# Side-chain replacements in a minibinder against TrkA

The surface covered by the binder was a mostly helical patch of the bacterial potassium transporter protein TrkA. Aromatic and aliphatic side chains lay across it, with polar residues and an adjoining loop at its edges. All structures and binding outcomes here came from computation, and none was measured in an experiment.

Target sequence: MLIIGHDLLQDLDFHFFQENEIIQEDRIYCVFYDEKSISYLKAKHAQFAILVQNKDEIFLSNALQAKFLIFQDPKLAQFASKVAEFYIFDSKILMLANTLQNLEKFYKLKVDGIILKTKIHNLPKLYP

Starting binder, 69 residues: HRRRRRDADLESLSSSESSERAQRRQRQRQFFQDLLRLAENKDGAGSEELRQIIKRALRRFDEYEEEEQ

Computed backbone of the complex, before any changes:
């Protein structure tokens, strides 16, 4: 299981994508599902992750080659993990976490990893 | 040409590992086939760009299958 947010384990650089931002190769850009933004990021050969809000976005985001699918809702994350296992998604399933404590509850979701909310730079304040 | 060389290069792989890779590719192909079927059944079923991405993925799976023969 990936643990994004531990200083000694992972060195992935997640940024919420902002309009008119200059794309940097070393970043993973986070967006809500939006075909305009995804098309732009793909045209720039950027790595991106989708902040998934519903079941349809799971399928569409994997088809659009998102590197990560990020979930706030553990029930939706658990469903995505089952779908990803059945279809053998290339996209990895990540659960948002507020802390790195009590990791066992994330293991039972069978997600590919967790990510601390604070490790996504410029994440919108209204995103729970 | 390339198919023949590819088969010889894989002689070191176990039978079990080859079977698992083929099964993995079949499931990934099934995802794109199911998604394409849904996309073609609705006039609002995603952009033409998405449809072309799906078709390119399916052609890639055909190429993998050809290389293994």
């Amino acid at each position: 299981m990936l643990i994004i947010g531990h200083d000694l384990l992972q060195d992935l650089d997640f940024h919420f994508f902002q309009e008119n931002e200059i794309i940097q190769e070393d970043r993973i850009y986070c967006v809500f599902y939006d075909e305009k933004s995804i098309s732009y990021l793909k045209a720039k050969h950027a790595q991106f992750a989708i902040l998934v809000q519903n079941k349809d976005e799971i399928f569409l985001s994997n088809a659009l080659q998102a590197k990560f699918l990020i979930f706030q809702d553990p029930k939706l994350a658990q469903f995505a993990s089952k779908v990803a296992e059945f279809y053998i998604f290339d996209s990895k399933i990540l659960m948002l976490a507020n802390t790195l404590q009590n990791l066992e509850k994330f293991y039972k979701l069978k997600v590919d990893g967790i990510i601390l909310k604070t490790k996504i730079h410029n994440l919108p304040k209204l995103y729970p | 040409h390339r198919r023949r060389r590819r088969d010889a290069d894989l002689e070191s792989l176990s039978s079990s590992e080859s079977s698992e890779r083929a099964q993995r590719r079949q499931r990934q192909r099934q995802f794109f086939q199911d998604l394409l079927r849904l996309a073609e059944n609705k006039d609002g079923a995603g952009s033409e760009e998405l449809r072309q991405i799906i078709k390119r993925a399916l052609r890639r799976f055909d190429e993998y299958e050809e290389e293994e023969q």

In the starting model, the binder's second helix made most of the contacts. Its Phe31 lay among target Phe59, Asn62, Ala63, Tyr87 and Phe89, while its Arg24, Arg27 and Gln28 met target Ile88. From the third helix, binder Leu50 and Ile53 reached target Leu60 and Leu64, respectively. A script chose the replacements, and each design was built on and compared with the incumbent, the best design up to that point.

## Design 1: L38W and A57Q

This pair was predicted to be strongly beneficial and became the incumbent. Neither original side chain had held a steady contact. Trp38, in the binder's second helix, now packed against target Leu60, while Gln57, in the third, grazed target Gln65. The broad indole ring plausibly covered nonpolar surface that leucine had missed, although its contribution was not isolated.

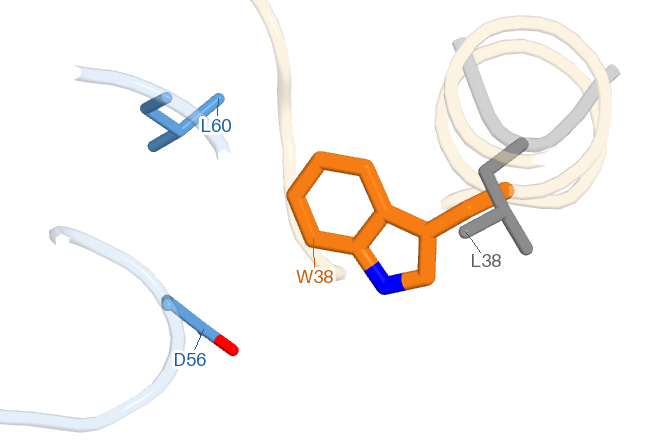
L38W beside target Asp56 and Leu60, with the old side chain in gray, the new one in orange and target residues in blue. Dashes in these pictures mark polar contacts in a single prediction; the text goes by what most predictions agree on, which may be fewer bonds.

## Design 2: R3Q and F31M

The predicted effect was strongly deleterious, and the incumbent stayed. No reliable binding pose emerged. Binder Arg3, in the N-terminal loop, had lacked a stable partner, whereas Phe31 had been surrounded by target residues. Flexible methionine may have been a poor substitute for a flat ring among the target's aromatics.

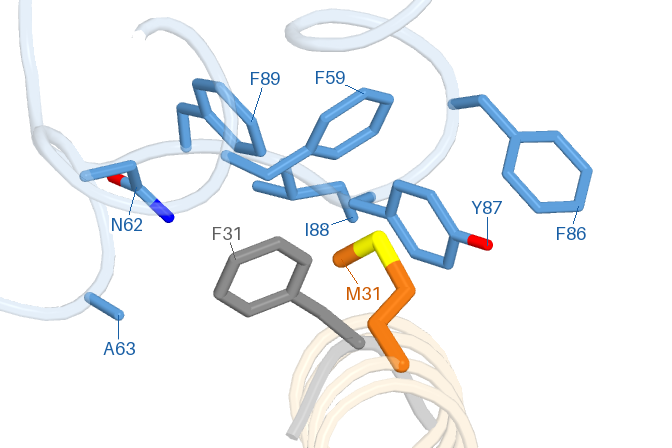
F31M laid onto the earlier pose, near target Phe59, Asn62, Ala63, Tyr87 and Phe89.

## Design 3: D7R and F31Y

Together these were predicted to be strongly deleterious and were dropped. The binder could not be placed with confidence. D7R reversed a charge in the first helix, at a position with no steady contact, while F31Y added a hydroxyl to the ring lying against target Phe59 and Tyr87. Without a dependable pose, neither could be singled out.

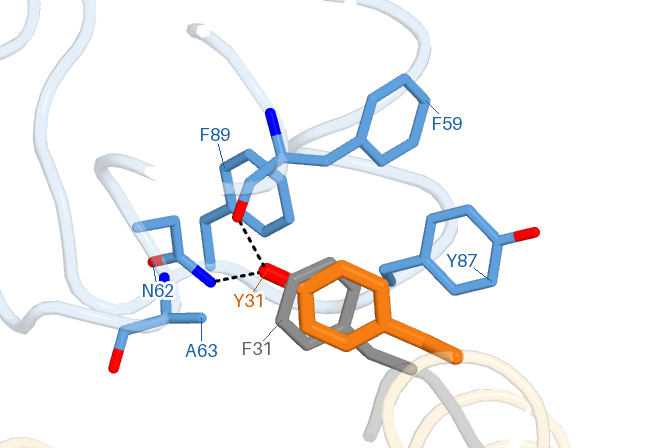
F31Y among target Phe59, Asn62, Ala63, Tyr87 and Phe89.

## Design 4: L35V and L50V

The two valines were predicted to be beneficial, making this the incumbent. Binder Leu35 had only brushed target Phe59 and Ala63, but Val35 packed on Phe59. Binder position 50 exchanged target Leu60 for Glu35 and Leu64. Elsewhere, binder Trp38 gained contact with target Asp56, the binder's Ser47 backbone hydrogen-bonded to target Glu35, and binder Glu49 bonded to target Ser39. Shorter side chains may have let both helices settle closer.

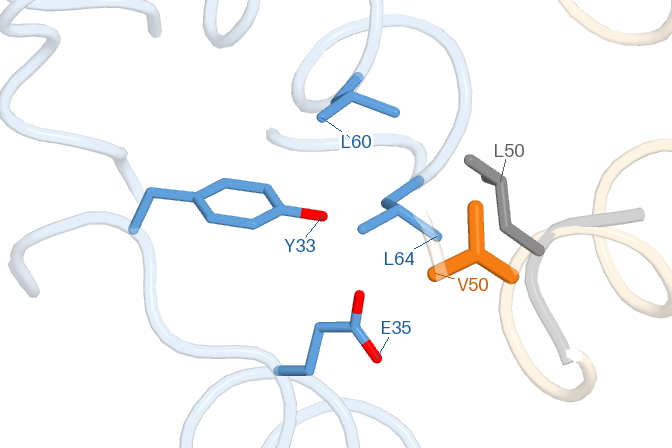
L50V near target Tyr33, Glu35, Leu60 and Leu64.

## Design 5: Q28I and G46H

A strongly deleterious prediction ruled out this pair. Binder Gln28 had packed on target Ile88 and hydrogen-bonded to its backbone and to target Asp90. Isoleucine, with no polar side-chain group, merely skimmed target Tyr87 and Ile88. In the binder loop, His46 bonded to target Glu35 and packed on Leu60, where glycine had made little contact. Those gains apparently failed to offset the lost bonds or the cost of replacing a flexible glycine.

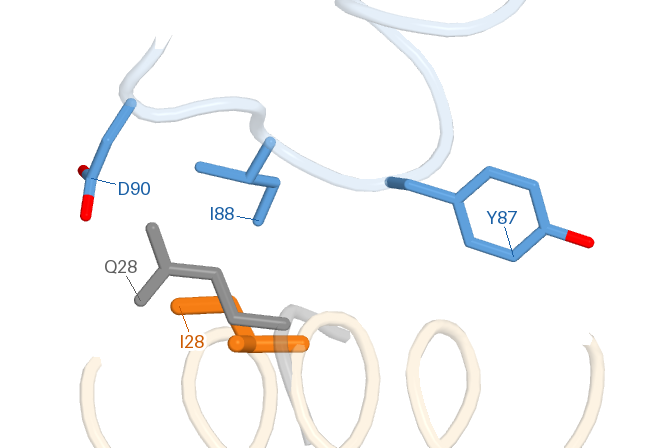
Q28I beside target Tyr87, Ile88 and Asp90.

## Design 6: V50M and Q57V

These replacements were predicted to be strongly deleterious, leaving the incumbent in place. Binder Met50 kept target Leu64 but traded Glu35 for Leu60, and Val57 touched target Gln65 as lightly as glutamine had. Binder Ile53 gained target Lys42, while Val35 lost its packing on target Phe59. Methionine's contact with Leu60 recalled that of the original leucine, suggesting that longer side chains at position 50 seated the helices less well.

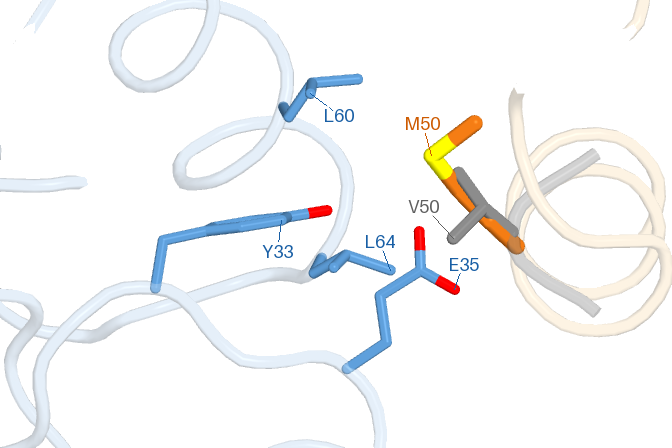
V50M near target Tyr33, Glu35, Leu60 and Leu64.

## Design 7: R24L, F31Y, D34G and R60I

The combination was predicted to be strongly deleterious and was not kept. It gave no trustworthy pose. In the incumbent, binder Arg24 had packed on target Ile88, Phe31 had occupied the aromatic patch, and Arg60 had grazed target Gln65. D34G removed a hydrogen bond to target Tyr87 and put glycine within a helix, both plausible costs, but the effects could not be separated.

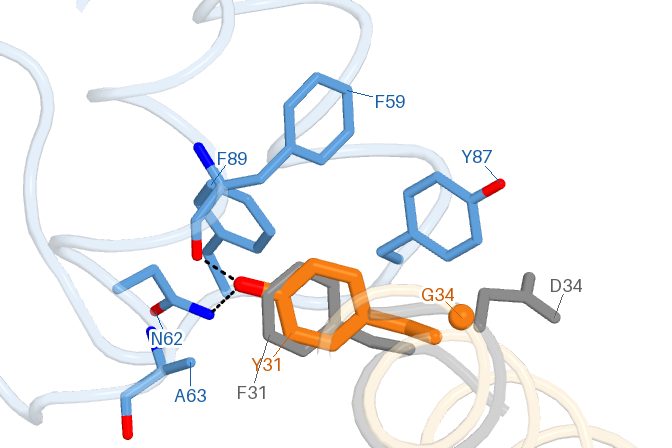
F31Y and D34G near target Phe59, Asn62, Ala63, Tyr87 and Phe89.

## Design 8: R2P, R24L, F31Y and G46S

This set was predicted to be beneficial, and all four replacements entered the incumbent. Binder Tyr31 retained packing on target Phe59, Tyr87 and Phe89 and added hydrogen bonds to Asn62 and the backbone of Phe59 and Ala63. Binder Leu24 met target Ile88 as arginine had, Pro2 made no steady contact, and Ser46 still only brushed target Glu35.

The pose also shifted. Binder Arg4 now packed on target Ala84 and Phe89 and bonded to the Phe89 backbone, while binder Arg27 and Gln28 lost their hold on target Ile88. Tyrosine's hydroxyl appeared to suit the polar groups beside the aromatic patch, but designs 3 and 7 had also contained it, so its value probably depended on the accompanying replacements.

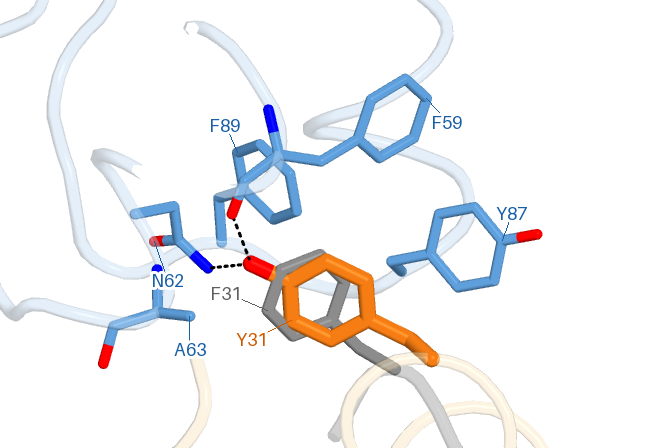
F31Y with target Phe59, Asn62, Ala63, Tyr87 and Phe89.

## Design 9: R4H, R6N, D7E and Q57L

Predicted to be strongly deleterious, this design was discarded. Beyond its contacts with target Ala84 and Phe89, binder Arg4 had bonded to the target's Ser91 backbone and formed a salt bridge with Asp112. His4 held no steady contact, nor did Asn6 or Glu7, so the binder's backbone bond from position 7 to target Asp90 also went. In a different pose, binder Leu57 left target Gln65 for Phe59 and Tyr87. Losing the N-terminal attachment may have allowed this rearrangement.

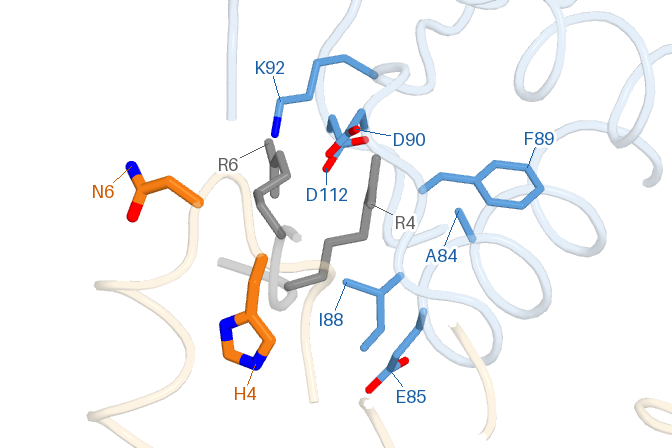
R4H and R6N near target Ala84, Phe89, Asp90, Lys92 and Asp112.

## Design 10: H1N, R4Q, R27Y and S46D

The incumbent remained, as these four were predicted to be strongly deleterious. No credible pose was found. Neutral Gln4 could not reproduce the salt bridge to target Asp112, and R27Y removed an arginine that had packed on target Phe86 and Tyr87 and bonded to the Phe86 backbone. Binder His1 and Ser46 had been marginal contacts, though Asp46 might have been repelled by target Glu35.

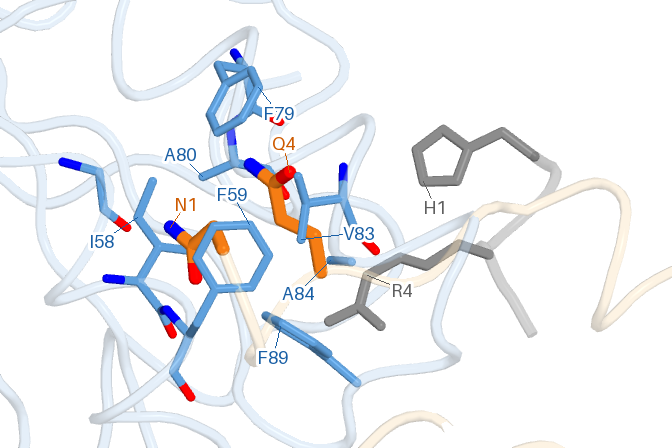
R4Q and H1N laid onto the earlier pose, with target residues including Phe59, Val83, Ala84 and Phe89.

## Design 11: R5M, R6L, Q28L and E49D

This group was rejected on a strongly deleterious prediction. The model offered no dependable placement. Binder Arg5 and Gln28 had lightly touched the region around target Ile88, Glu49 had grazed target Ser39, and Arg6 had sat near the like charge of target Lys92. Such sparse contacts did not explain so large a change.

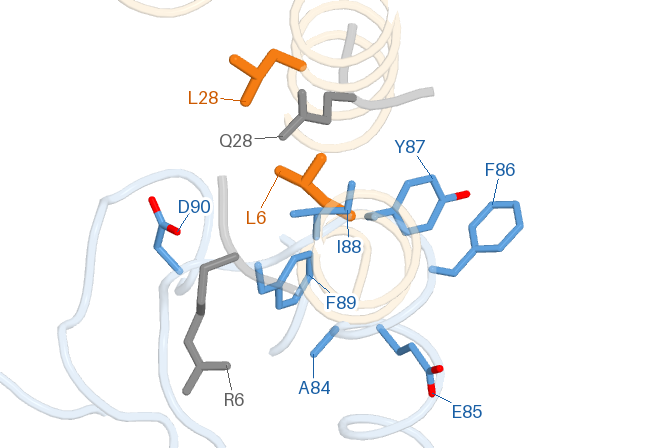
R6L and Q28L laid onto the earlier pose, near target Phe86, Tyr87, Ile88, Phe89 and Asp90.

## Design 12: R5D and R6M

Replacing these adjacent arginines was predicted to be strongly deleterious, and both were retained. Neither new residue held a steady contact. The pose shifted, and binder Arg4, though unchanged, lost its contacts with target Ala84 and Phe89. New hydrogen bonds from binder Gln28 to the target's Tyr87 backbone and from binder Glu49 to target Ser39 did not compensate. Arg4 therefore seemed to depend on its neighbours for positioning.

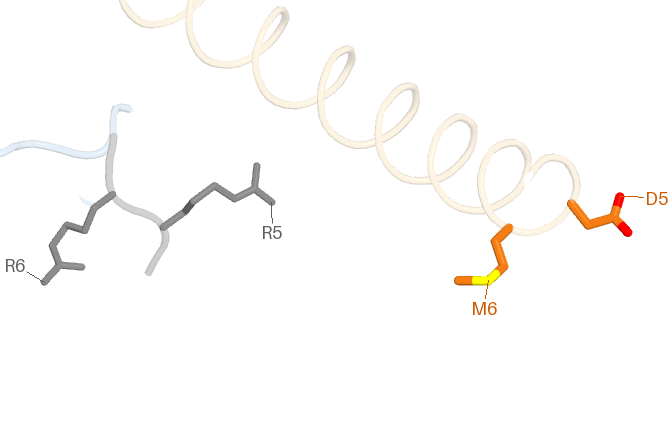
R6M and R5D, with the old binder laid onto the new pose and no target residue near enough to be drawn.

## Design 13: R3Q, R27F, F32V and A45F

The prediction for this design was strongly deleterious, and nothing was carried forward. Its pose was too uncertain to interpret. Phenylalanine at binder position 27 could not supply arginine's hydrogen bond to the target's Phe86 backbone, and F32V shrank a side chain that had covered target Ala63. Binder positions 3 and 45 had lacked steady partners, but R3Q had also accompanied a lost pose in design 2 and could not be assumed harmless.

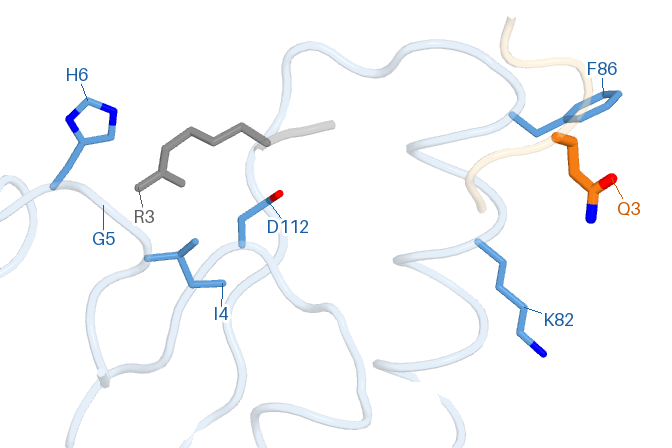
R3Q laid onto the earlier pose, with target residues including His6, Lys82, Phe86 and Asp112.

## Design 14: H1N, D7F, R27K and K42R

These were predicted to be deleterious, so the incumbent stood. Binder Asn1 made backbone hydrogen bonds with target Lys110, Val111 and Asp112, and Phe7 added one to target Ile88 while keeping the bond to Asp90. Binder Lys27 preserved arginine's contacts, and Arg42, at a previously unengaged position, formed a salt bridge with target Glu35 and packed on Leu60. However, binder Leu24 lost target Ile88, and binder Gln57 lost target Gln65. That packing may have mattered more than the added polar contacts.

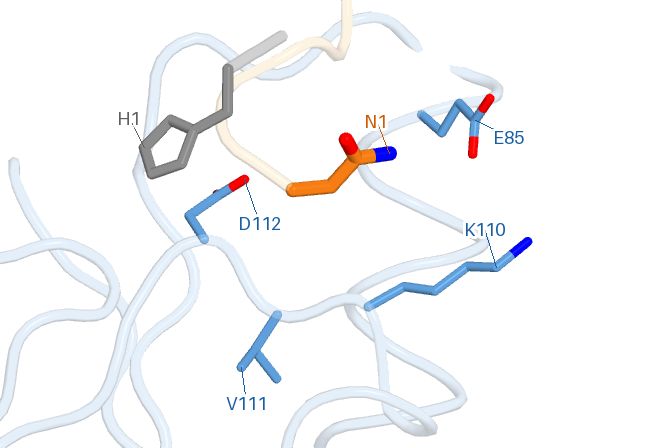
H1N near target Glu85, Lys110, Val111 and Asp112, with the old binder laid onto the new pose.

## Design 15: R4V and I53M

Both were set aside after being predicted, as a pair, to be strongly deleterious. Short, uncharged Val4 kept none of arginine's contacts. The binder's Asp7 backbone also lost target Asp90, and binder Arg3 approached the like charge of target Lys92. Binder Met53 retained isoleucine's packing on target Lys42 and Leu64 and added Ser39, which left R4V the likelier cause.

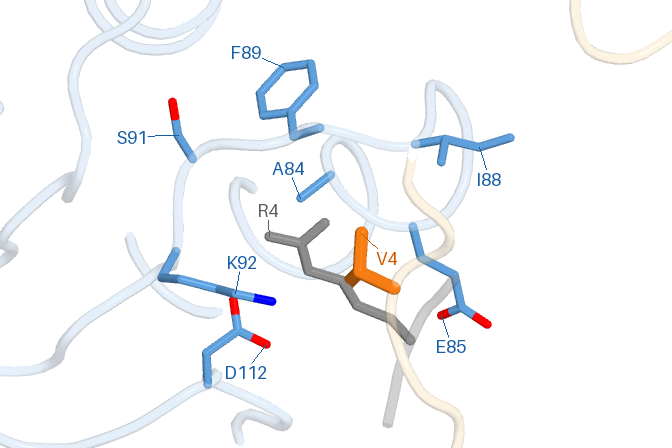
R4V near target Ala84, Phe89, Ser91, Lys92 and Asp112.

## Design 16: R6M and D7R

This pair was predicted to be deleterious and was not adopted. Both replacements removed like-charge pairings: binder Met6 packed on target Lys92, and Arg7 packed on target Asp90, though without the earlier backbone hydrogen bond. Binder Gln28 gained bonds to the backbone of target Tyr87 and Ile88, and binder Glu49 packed on target Ser39. Apart from the lost bond, the contacts offered little explanation for the decline.

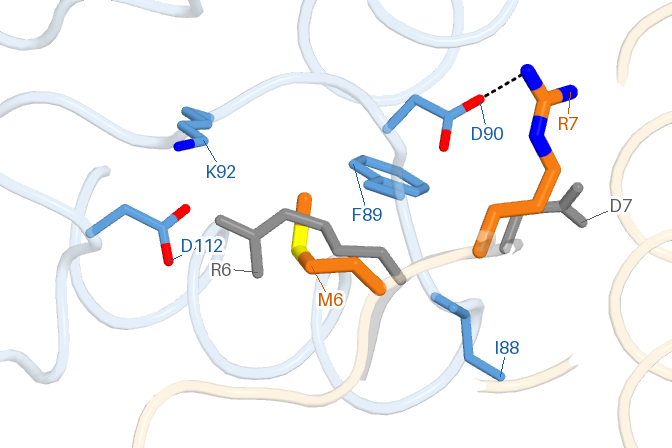
R6M and D7R near target Ile88, Phe89, Asp90, Lys92 and Asp112.

## Design 17: S47A and I53R

A strongly deleterious effect was predicted, and the incumbent was unchanged. No pose was convincing. Binder Ser47 had bonded to target Glu35 through its backbone, which alanine could in principle also do. I53R put a positive charge where isoleucine had packed against target Leu64 and positively charged Lys42, making it the more plausible source of trouble.

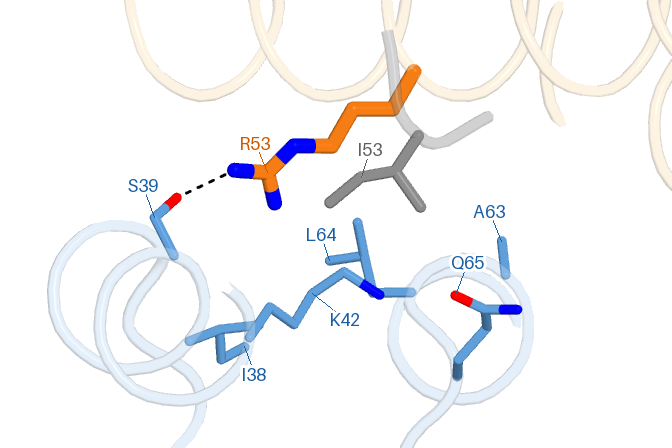
I53R near target Ser39, Lys42, Ala63, Leu64 and Gln65.

## Design 18: Q28D and Y31L

The two replacements were predicted to be strongly deleterious and were left behind. The binding pose again became unreliable. Binder Leu31 lacked both the ring that had packed on target Phe59, Tyr87 and Phe89 and the hydroxyl available for hydrogen bonding. Q28D added a charge where glutamine had skimmed target Tyr87 and Ile88. As with methionine in design 2, losing the ring at position 31 was a likely, though unisolated, cause.

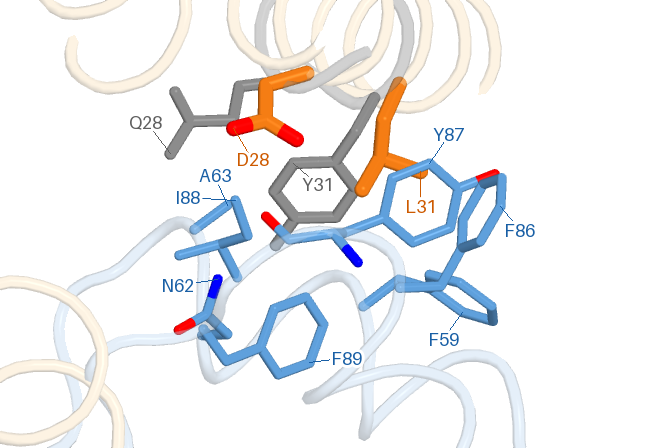
Y31L and Q28D laid onto the earlier pose, near target Phe59, Asn62, Ala63, Tyr87 and Phe89.

## The resulting binder

Design 8 was the best overall, carrying R2P, R24L, F31Y, L35V, L38W, G46S, L50V and A57Q. Its modelled interface was confident, and its predicted binding was far better than that of the starting design.

Final sequence: HPRRRRDADLESLSSSESSERAQLRQRQRQYFQDVLRWAENKDGASSEEVRQIIKRQLRRFDEYEEEEQ

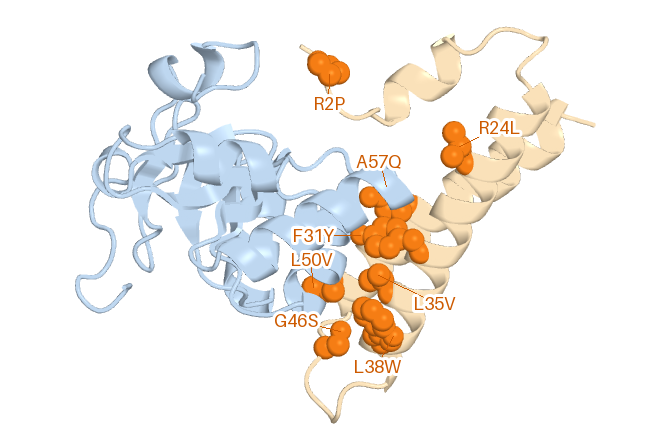
The whole final complex, with the target in pale blue, the binder in pale orange and side chains that differ from the start as orange spheres.

## What the predictions favored on this surface

Because replacements always came in groups, each preference was an inference. The predictions favored an aromatic ring at binder position 31 against target Phe59, Tyr87 and Phe89, with tyrosine adding hydrogen bonds in a suitable context. Around it they favored nonpolar packing: binder Trp38 and compact Val35 on target Phe59, Phe32 on target Ala63, Val50 and Ile53 on target Leu64, and Leu10 and Leu24 on target Ile88.

At the edges, they favored arginine at binder position 4, long enough to lie along target Phe89 and reach Asp112, and a long hydrogen-bond donor at position 27 for the target's Phe86 backbone. Binder Gln57 rested on target Gln65, and the binder backbone at positions 7 and 47 bonded to target Asp90 and Glu35, respectively.

The predictions argued against nonaromatic residues at binder position 31, longer side chains at 50, a positive charge at 53, and disturbing Arg4 or its neighbouring arginines. They gave no reliable reward for extra peripheral contacts or for removing like-charge pairs when established packing or hydrogen bonds were lost along the way.